Engineer: The site on this DUF4259 domain-containing protein from Bacillota mixes aromatic rings, charged side chains and exposed backbone. How can a minibinder cover the greasy parts while satisfying the polar ones?

The target: MMGAWGTAISSNDEYADVYEEIMDEFNKGIPIETVINEIIKKYQNEFEDDEDSLNNLYFAAAFAAWECGMQEVKHYNKVKEIIESGSDIKCWRELGASNQDIKKREKALLSFLTKLSTPKEKPKKPKPIKFKPALFEKGDVLAILLDDGSYSGAVVLENLKDTGEYGENFIVKAFMNNNEKPTILEILNSNVYDYAWYMGFHYKKYIKRIEQIGNIKIEFEYDSSGPGTTHSGWVSFVSSNNENSYQIEENKDIKNVNSFLSMTPSELAKRQKESLKRILRYP

The starting binder: MRRIVVPTLDELKEAVGGDEEILQIARHFRYRLKRYPSQEYHAAHFRNPRGESVLVLVRADGTIIVDIS

Folding the sequences together gives this model.
Amino acid sequence: MMGAWGTAISSNDEYADVYEEIMDEFNKGIPIETVINEIIKKYQNEFEDDEDSLNNLYFAAAFAAWECGMQEVKHYNKVKEIIESGSDIKCWRELGASNQDIKKREKALLSFLTKLSTPKEKPKKPKPIKFKPALFEKGDVLAILLDDGSYSGAVVLENLKDTGEYGENFIVKAFMNNNEKPTILEILNSNVYDYAWYMGFHYKKYIKRIEQIGNIKIEFEYDSSGPGTTHSGWVSFVSSNNENSYQIEENKDIKNVNSFLSMTPSELAKRQKESLKRILRYP
Amino acid sequence: MRRIVVPTLDELKEAVGGDEEILQIARHFRYRLKRYPSQEYHAAHFRNPRGESVLVLVRADGTIIVDIS
Repeated sequence: MMGAWGTAISSNDEYADVYEEIMDEFNKGIPIETVINEIIKKYQNEFEDDEDSLNNLYFAAAFAAWECGMQEVKHYNKVKEIIESGSDIKCWRELGASNQDIKKREKALLSFLTKLSTPKEKPKKPKPIKFKPALFEKGDVLAILLDDGSYSGAVVLENLKDTGEYGENFIVKAFMNNNEKPTILEILNSNVYDYAWYMGFHYKKYIKRIEQIGNIKIEFEYDSSGPGTTHSGWVSFVSSNNENSYQIEENKDIKNVNSFLSMTPSELAKRQKESLKRILRYP
Repeated sequence: MRRIVVPTLDELKEAVGGDEEILQIARHFRYRLKRYPSQEYHAAHFRNPRGESVLVLVRADGTIIVDIS
């Protein structure tokens, strides 16, 4: 089913998907004209029997070209033809749009065409993705200064380097509220608080609260792409432990952190998937 | 509690006022779902600097759900 959520030119699935793909390629440094030509070629056959989808393809391509400073007239002329012929409005009527929505769409189309007819004052430049590695190495044992001034600990189980923009660490956090920095043995003998994947961003305010106190051998290899993986954030990592949290209840059957280290990655992924179902709060 | 349900990263940007942590997580998850198309979703559950509990979930169909409480 076609997904439109508003009357603005950009408020539909086909436009949004095409525009995102164009900008992804542009941000890799590929010239905008090359990207536009490749994207049109790619989607023309897929959409050839769906006039609405074809119109949205051309709308997205023309807007991206305009934003990136491309002076190609061909795609502007195609958008002008679509708008002035009434093709888009016809498609909207056939899909059941109200008269009120049709009026709003007409205004949006005319405004859009006017925008495309004037050069973009400050064209966009490519913004390539800068990879940021994860913070810790596999086996690192961490002391954590919690936001209440007490200490907890954690063990880093994995360091992935190729998962996208950011490296990822898989970390198990101990349930501890020590007055002093813990030892490795104290961490290993503590109950499990939670465990999650952490990405290498937004850490600067919190990194001073985290100290590596050693490194231990970790038996397994972990993958963040499996079913039921859960990510968390560094604010959560340094937050005070809540003895009444659902994570504590869910992990009560695990004797301690050391026992957690012997659980297989597959078993842990199943546990995370079940935990997420309980906290999603879906209707 | 606030629940945001949007179909795209552009709509998410408007809905969360440009919150870069939420946006970067959602973008990462959309990338992961394209690479591993058999996955149903990816999710993150974390506390933001204001102390609020945040859940970010991206489904295979592209739907983005953000709960803030």

Analyst: Ranking its mutants gives some clues. Every structure and change in binding here is a prediction, with no measurement behind it. Each mutant is compared with the parent, the best design so far.

Engineer: What does T8R do? The binder's Thr8 sits in a loop against target Trp5 and Ala16.

Analyst: It scores level with the parent and is not kept. Arg8 touches only Trp5, while binder Pro7 and Glu11 stop resting against that ring, suggesting this packing matters little.

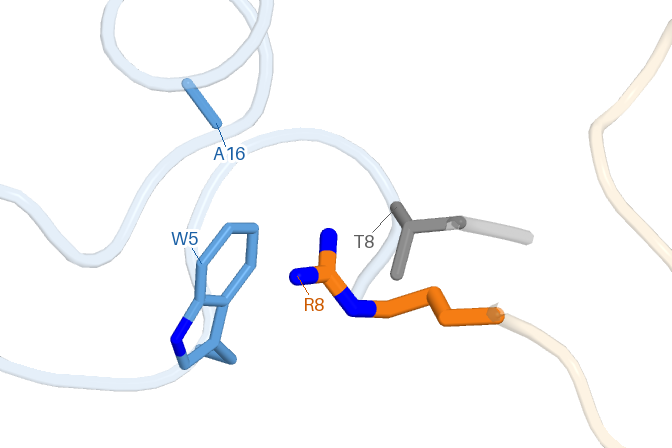
T8R beside target Trp5 and Ala16, with the old side chain gray, the new one orange and target residues blue. The close-ups each come from a single predicted structure, whose polar contacts are dashed; the text counts only contacts that most of the models share.

Engineer: And A44S, in the binder's second strand, where alanine lies against target His231?

Analyst: It comes out behind in the prediction, so alanine stays. Serine cannot be placed reliably, which leaves the cause uncertain.

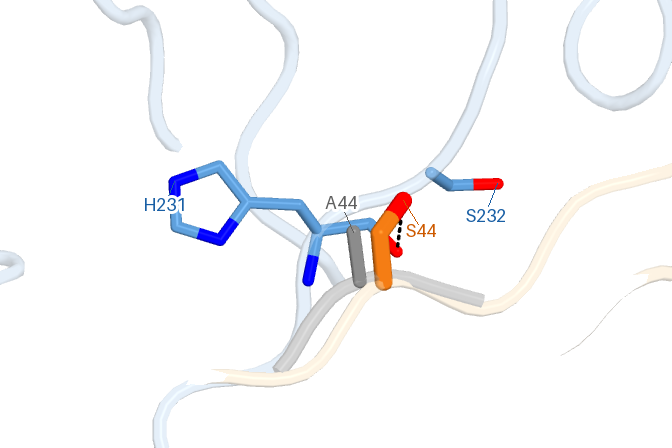
A44S with target His231 and Ser232.

Engineer: In the binder's second helix, Ile25 meets target Met199 and Phe201. What about I25F?

Analyst: This mutant scores far above the parent and takes its place. Phe25 keeps both partners and reaches target His231, so the larger ring probably fills this patch better. Elsewhere, binder Gln39 and His42 gain hydrogen bonds, though some packing is lost.

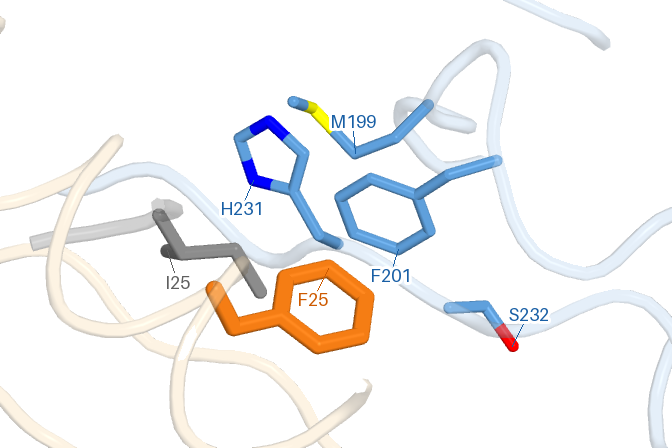
I25F with target Met199, Phe201 and His231.

Engineer: How does A43T fare? The binder's Ala43 pairs its strand backbone with target Thr229 and His231.

Analyst: It is predicted to be harmless, without displacing the parent. Threonine makes the same hydrogen bonds, which do not involve the side chain.

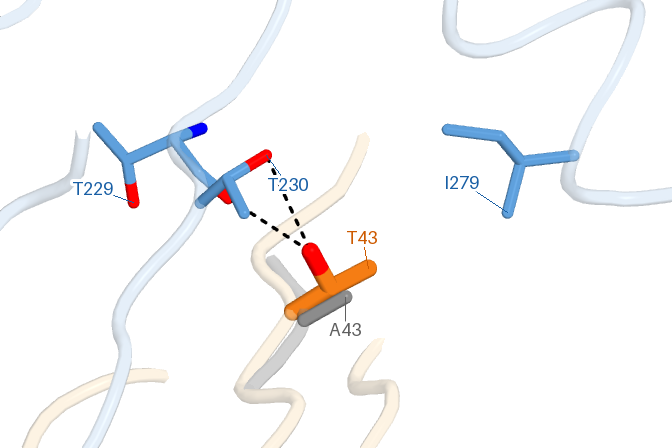
A43T with target Thr229, Thr230 and Ile279.

Engineer: What of E21P? In the binder's second helix, Glu21 touches target His202 and hydrogen-bonds to it through its own backbone.

Analyst: The replacement is predicted to weaken binding greatly and is dropped. Its modelled placement is unreliable, but proline lacks an amide hydrogen and restricts the backbone, either of which could disturb this contact.

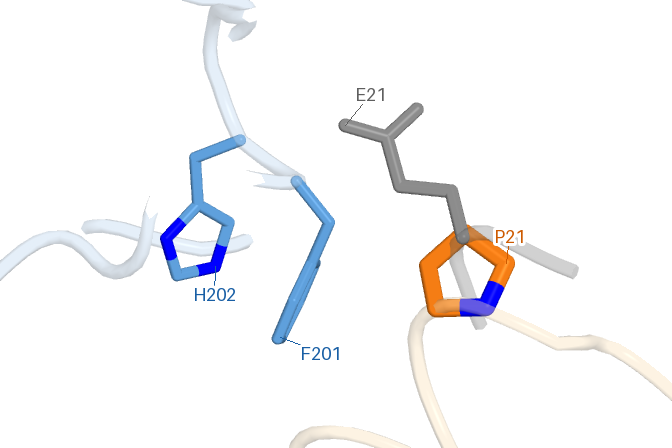
E21P with target Phe201 and His202.

Engineer: F46Y adds a hydroxyl to a second-strand ring resting on target Ser232. What follows?

Analyst: It comes out ahead in the prediction and is carried forward. Tyr46 still rests on Ser232 with no new hydrogen bond, so the contacts do not explain the gain. The hydroxyl may simply suit the polar surroundings.

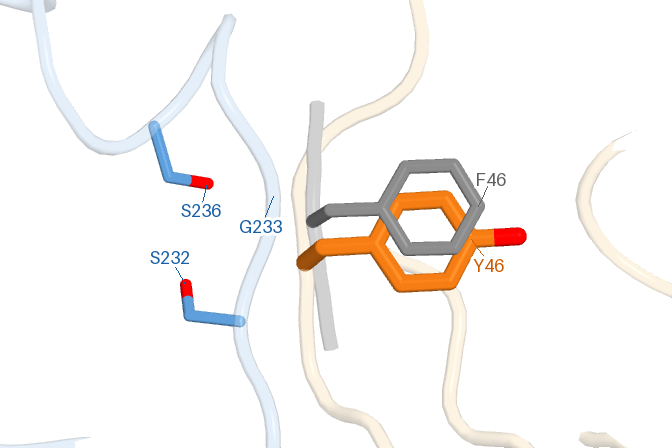
F46Y with target Ser232, Gly233 and Ser236.

Engineer: And A44L, at the alanine facing target His231?

Analyst: It scores far below the parent and is discarded. Leucine touches target Ser232 as well as His231, but binder Phe25 loses target Phe201, and binder Arg27 loses its salt bridge to target Glu165. The added bulk plausibly shifts the helix.

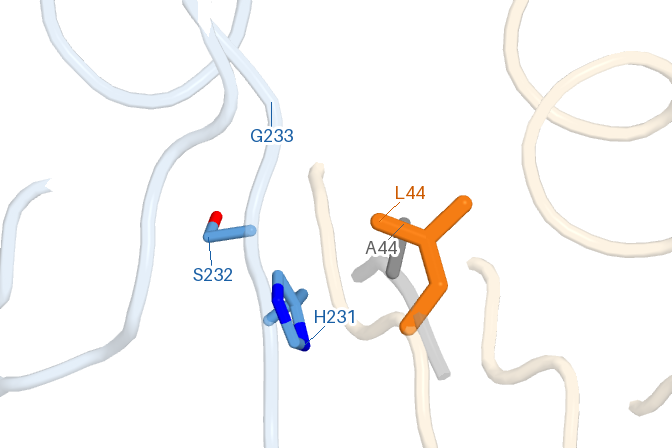
A44L with target His231, Ser232 and Gly233.

Engineer: What does A43H do, where alanine's backbone pairs with target Thr229 and His231?

Analyst: Predicted binding is about unchanged, and the parent stands. Histidine keeps the pairing and also leans on target Thr230. As with threonine, the backbone seems to be what counts.

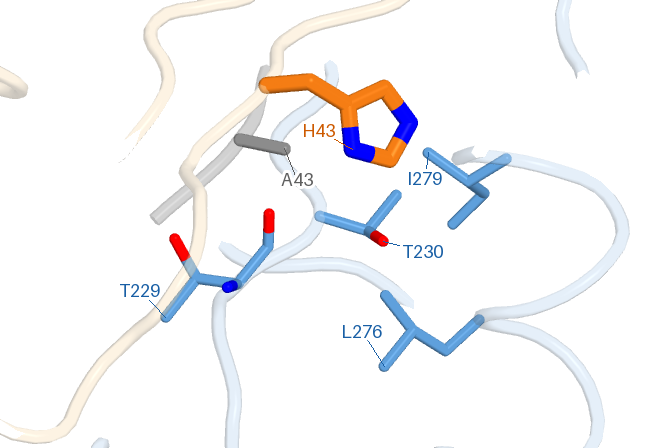
A43H with target Thr229, Thr230, Leu276 and Ile279.

Engineer: The binder's Gln24, in the second helix, hydrogen-bonds to target Tyr166 and His202 and touches Phe201. How about Q24W?

Analyst: It is predicted to be very harmful, so glutamine remains. Tryptophan lies against target Tyr166, Met199 and Phe201 without those hydrogen bonds. Binder Phe25 loses Phe201 and binder Arg27 loses its salt bridge, suggesting that the large ring crowds its neighbors.

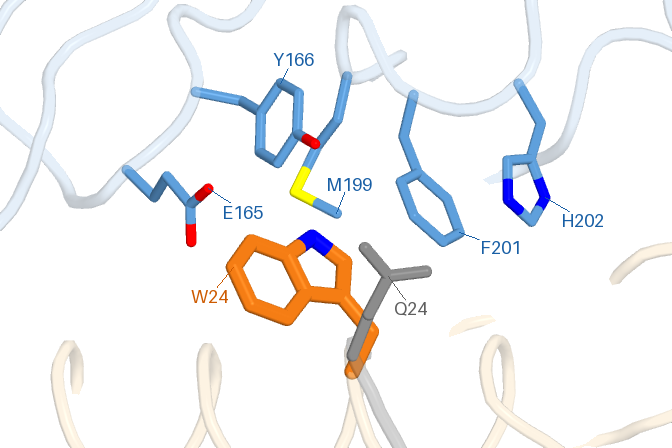
Q24W with target Tyr166, Met199, Phe201 and His202.

Engineer: E21D shortens the glutamate lying against target His202. Where does it rank?

Analyst: It scores below the parent and is set aside. Asp21 touches target Phe201 and His202 and hydrogen-bonds to the latter. However, binder Gln24 loses its own bond to His202, and binder Arg35 its salt bridge to target Asp162. Perhaps the shorter acid makes the helix sit less favorably.

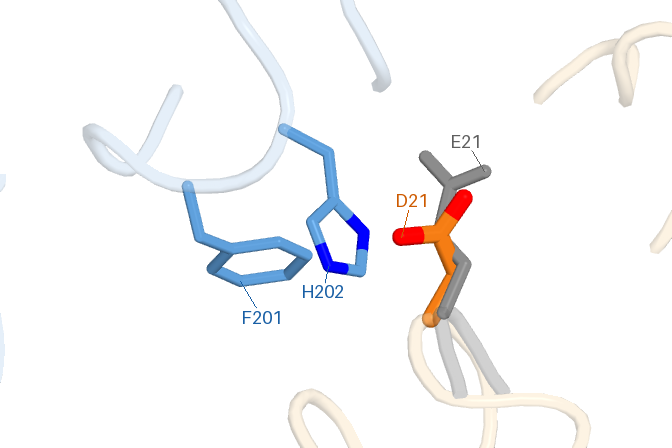
E21D with target Phe201 and His202.

Engineer: Further along that helix, Tyr31 covers target Thr163 and Gly164. What happens with Y31L?

Analyst: The two come out about even in the prediction, and tyrosine is retained. Leucine only grazes target Glu165, so the ring's contacts appear dispensable.

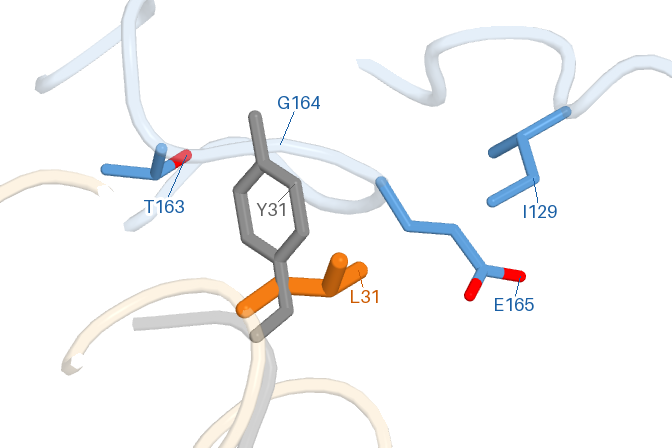
Y31L with target Ile129, Thr163, Gly164 and Glu165.

Engineer: And R32Y? This arginine in the same helix forms a salt bridge with target Glu168.

Analyst: The mutant is predicted to weaken binding, so arginine stays. Tyrosine hydrogen-bonds to Glu168 and touches target Thr163, Thr229 and His231, while binder Gln24 loses its hydrogen bonds. The added packing probably cannot repay the missing charge pair.

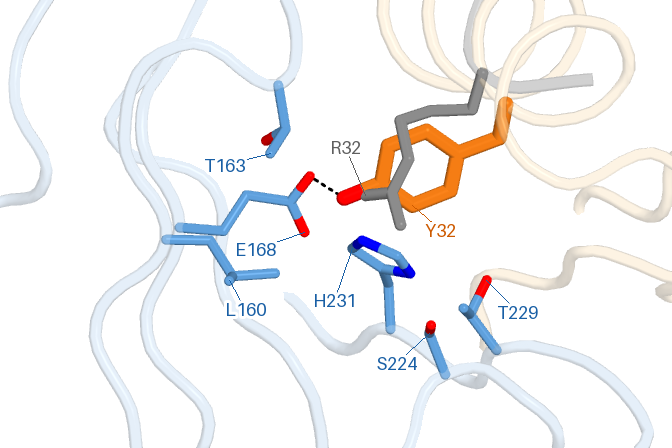
R32Y with target Thr163, Glu168, Thr229 and His231.

Engineer: Val5, in the binder's first strand, has no lasting contact with the target. What does V5G do?

Analyst: It comes out far behind in the prediction and is rejected. Glycine makes no steady contact either, and only binder Arg27's salt bridge is lost, so the interface explains little. Valine favors strands whereas glycine is flexible, so the binder's own fold may suffer.

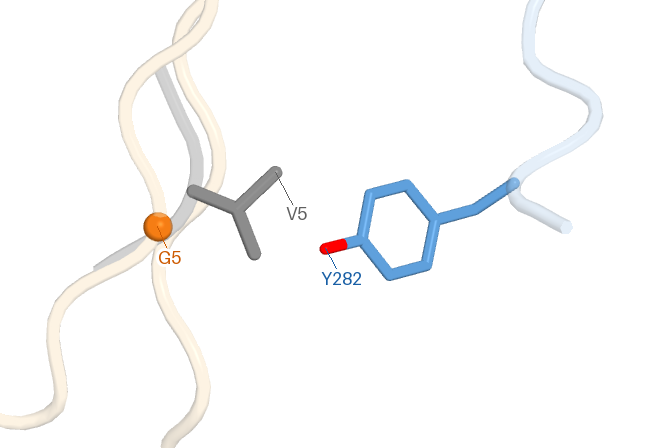
V5G with target Tyr282.

Engineer: What about P49E, in a binder loop where proline touches target Val235?

Analyst: It is predicted to strengthen binding and becomes the parent. Glu49 trades that contact for a salt bridge with target Lys205 and a hydrogen bond to target Tyr206. The gain likely comes from reaching polar partners that proline's side chain cannot engage.

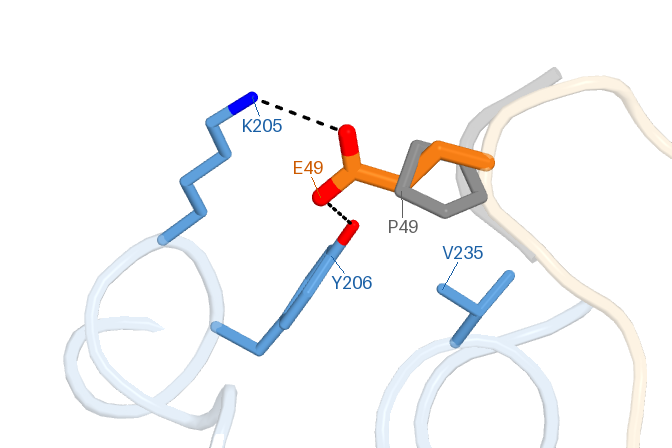
P49E with target Lys205, Tyr206 and Val235.

Engineer: In the binder's second strand, Tyr41 bonds backbone to backbone with target Pro227 and lies against it, Gly228 and Leu276. How does Y41F compare?

Analyst: It scores about the same and is not adopted. Phenylalanine preserves all those contacts, so the hydroxyl seems unnecessary.

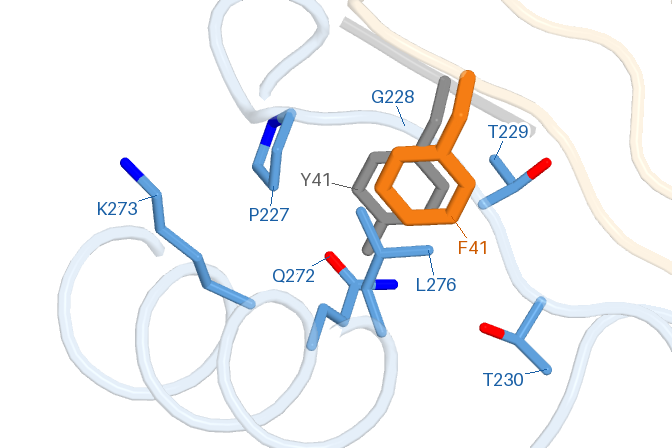
Y41F with target Pro227, Gly228 and Leu276.

Engineer: And Q24P, at the glutamine that bonds to target Tyr166 and His202 and touches Phe201?

Analyst: It is predicted to be harmless, leaving the parent in place. Proline rests against Tyr166 and Phe201 without the hydrogen bonds. Those bonds therefore look replaceable, which points to bulk as tryptophan's problem here.

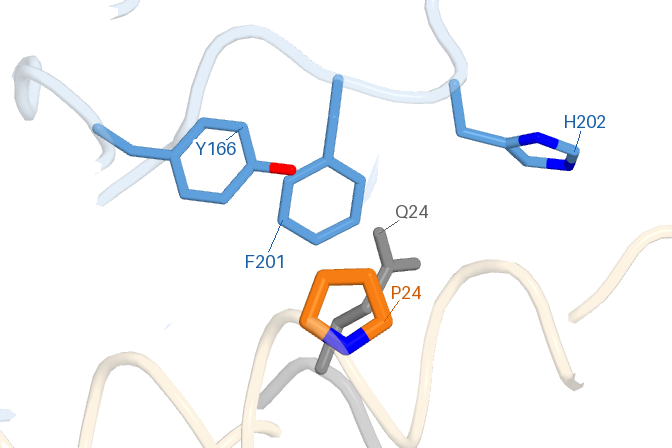
Q24P with target Tyr166, Phe201 and His202.

Engineer: Which design ranks highest overall?

Analyst: The one carrying I25F, F46Y and P49E, which scores far above the start and has a confidently predicted interface.

Its sequence: MRRIVVPTLDELKEAVGGDEEILQFARHFRYRLKRYPSQEYHAAHYRNERGESVLVLVRADGTIIVDIS

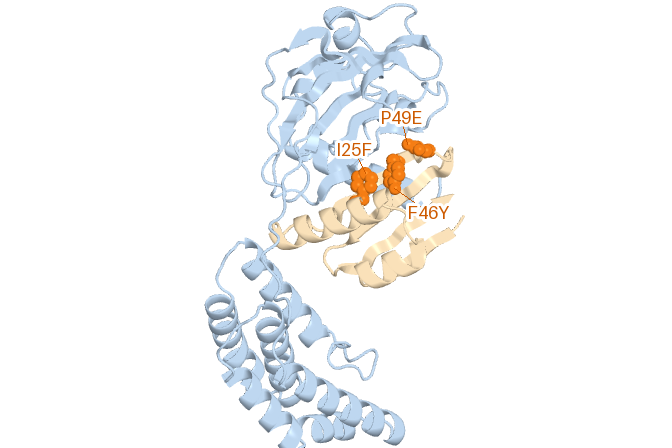
The final complex, with the target pale blue, the binder pale orange and the side chains from I25F, F46Y and P49E as orange spheres.

Engineer: So what does this target want from a binder?

Analyst: The predictions favor a helix and a strand working together. On the helix, they favor phenylalanine at 25 against target Met199, Phe201 and His231, arginine at 32 opposite target Glu168, and glutamate over aspartate or proline at 21. The strand pairs through its backbone, tolerating alanine, threonine or histidine at 43 but preferring alanine at 44 and tyrosine at 46. Beyond it, an acid at 49 suits target Lys205 and Tyr206.

Binder positions 8, 31 and 41 accept the replacements tried. The predictions argue against tryptophan's bulk at 24, a larger or polar side chain at 44, and glycine at 5, where valine may support the fold behind the interface.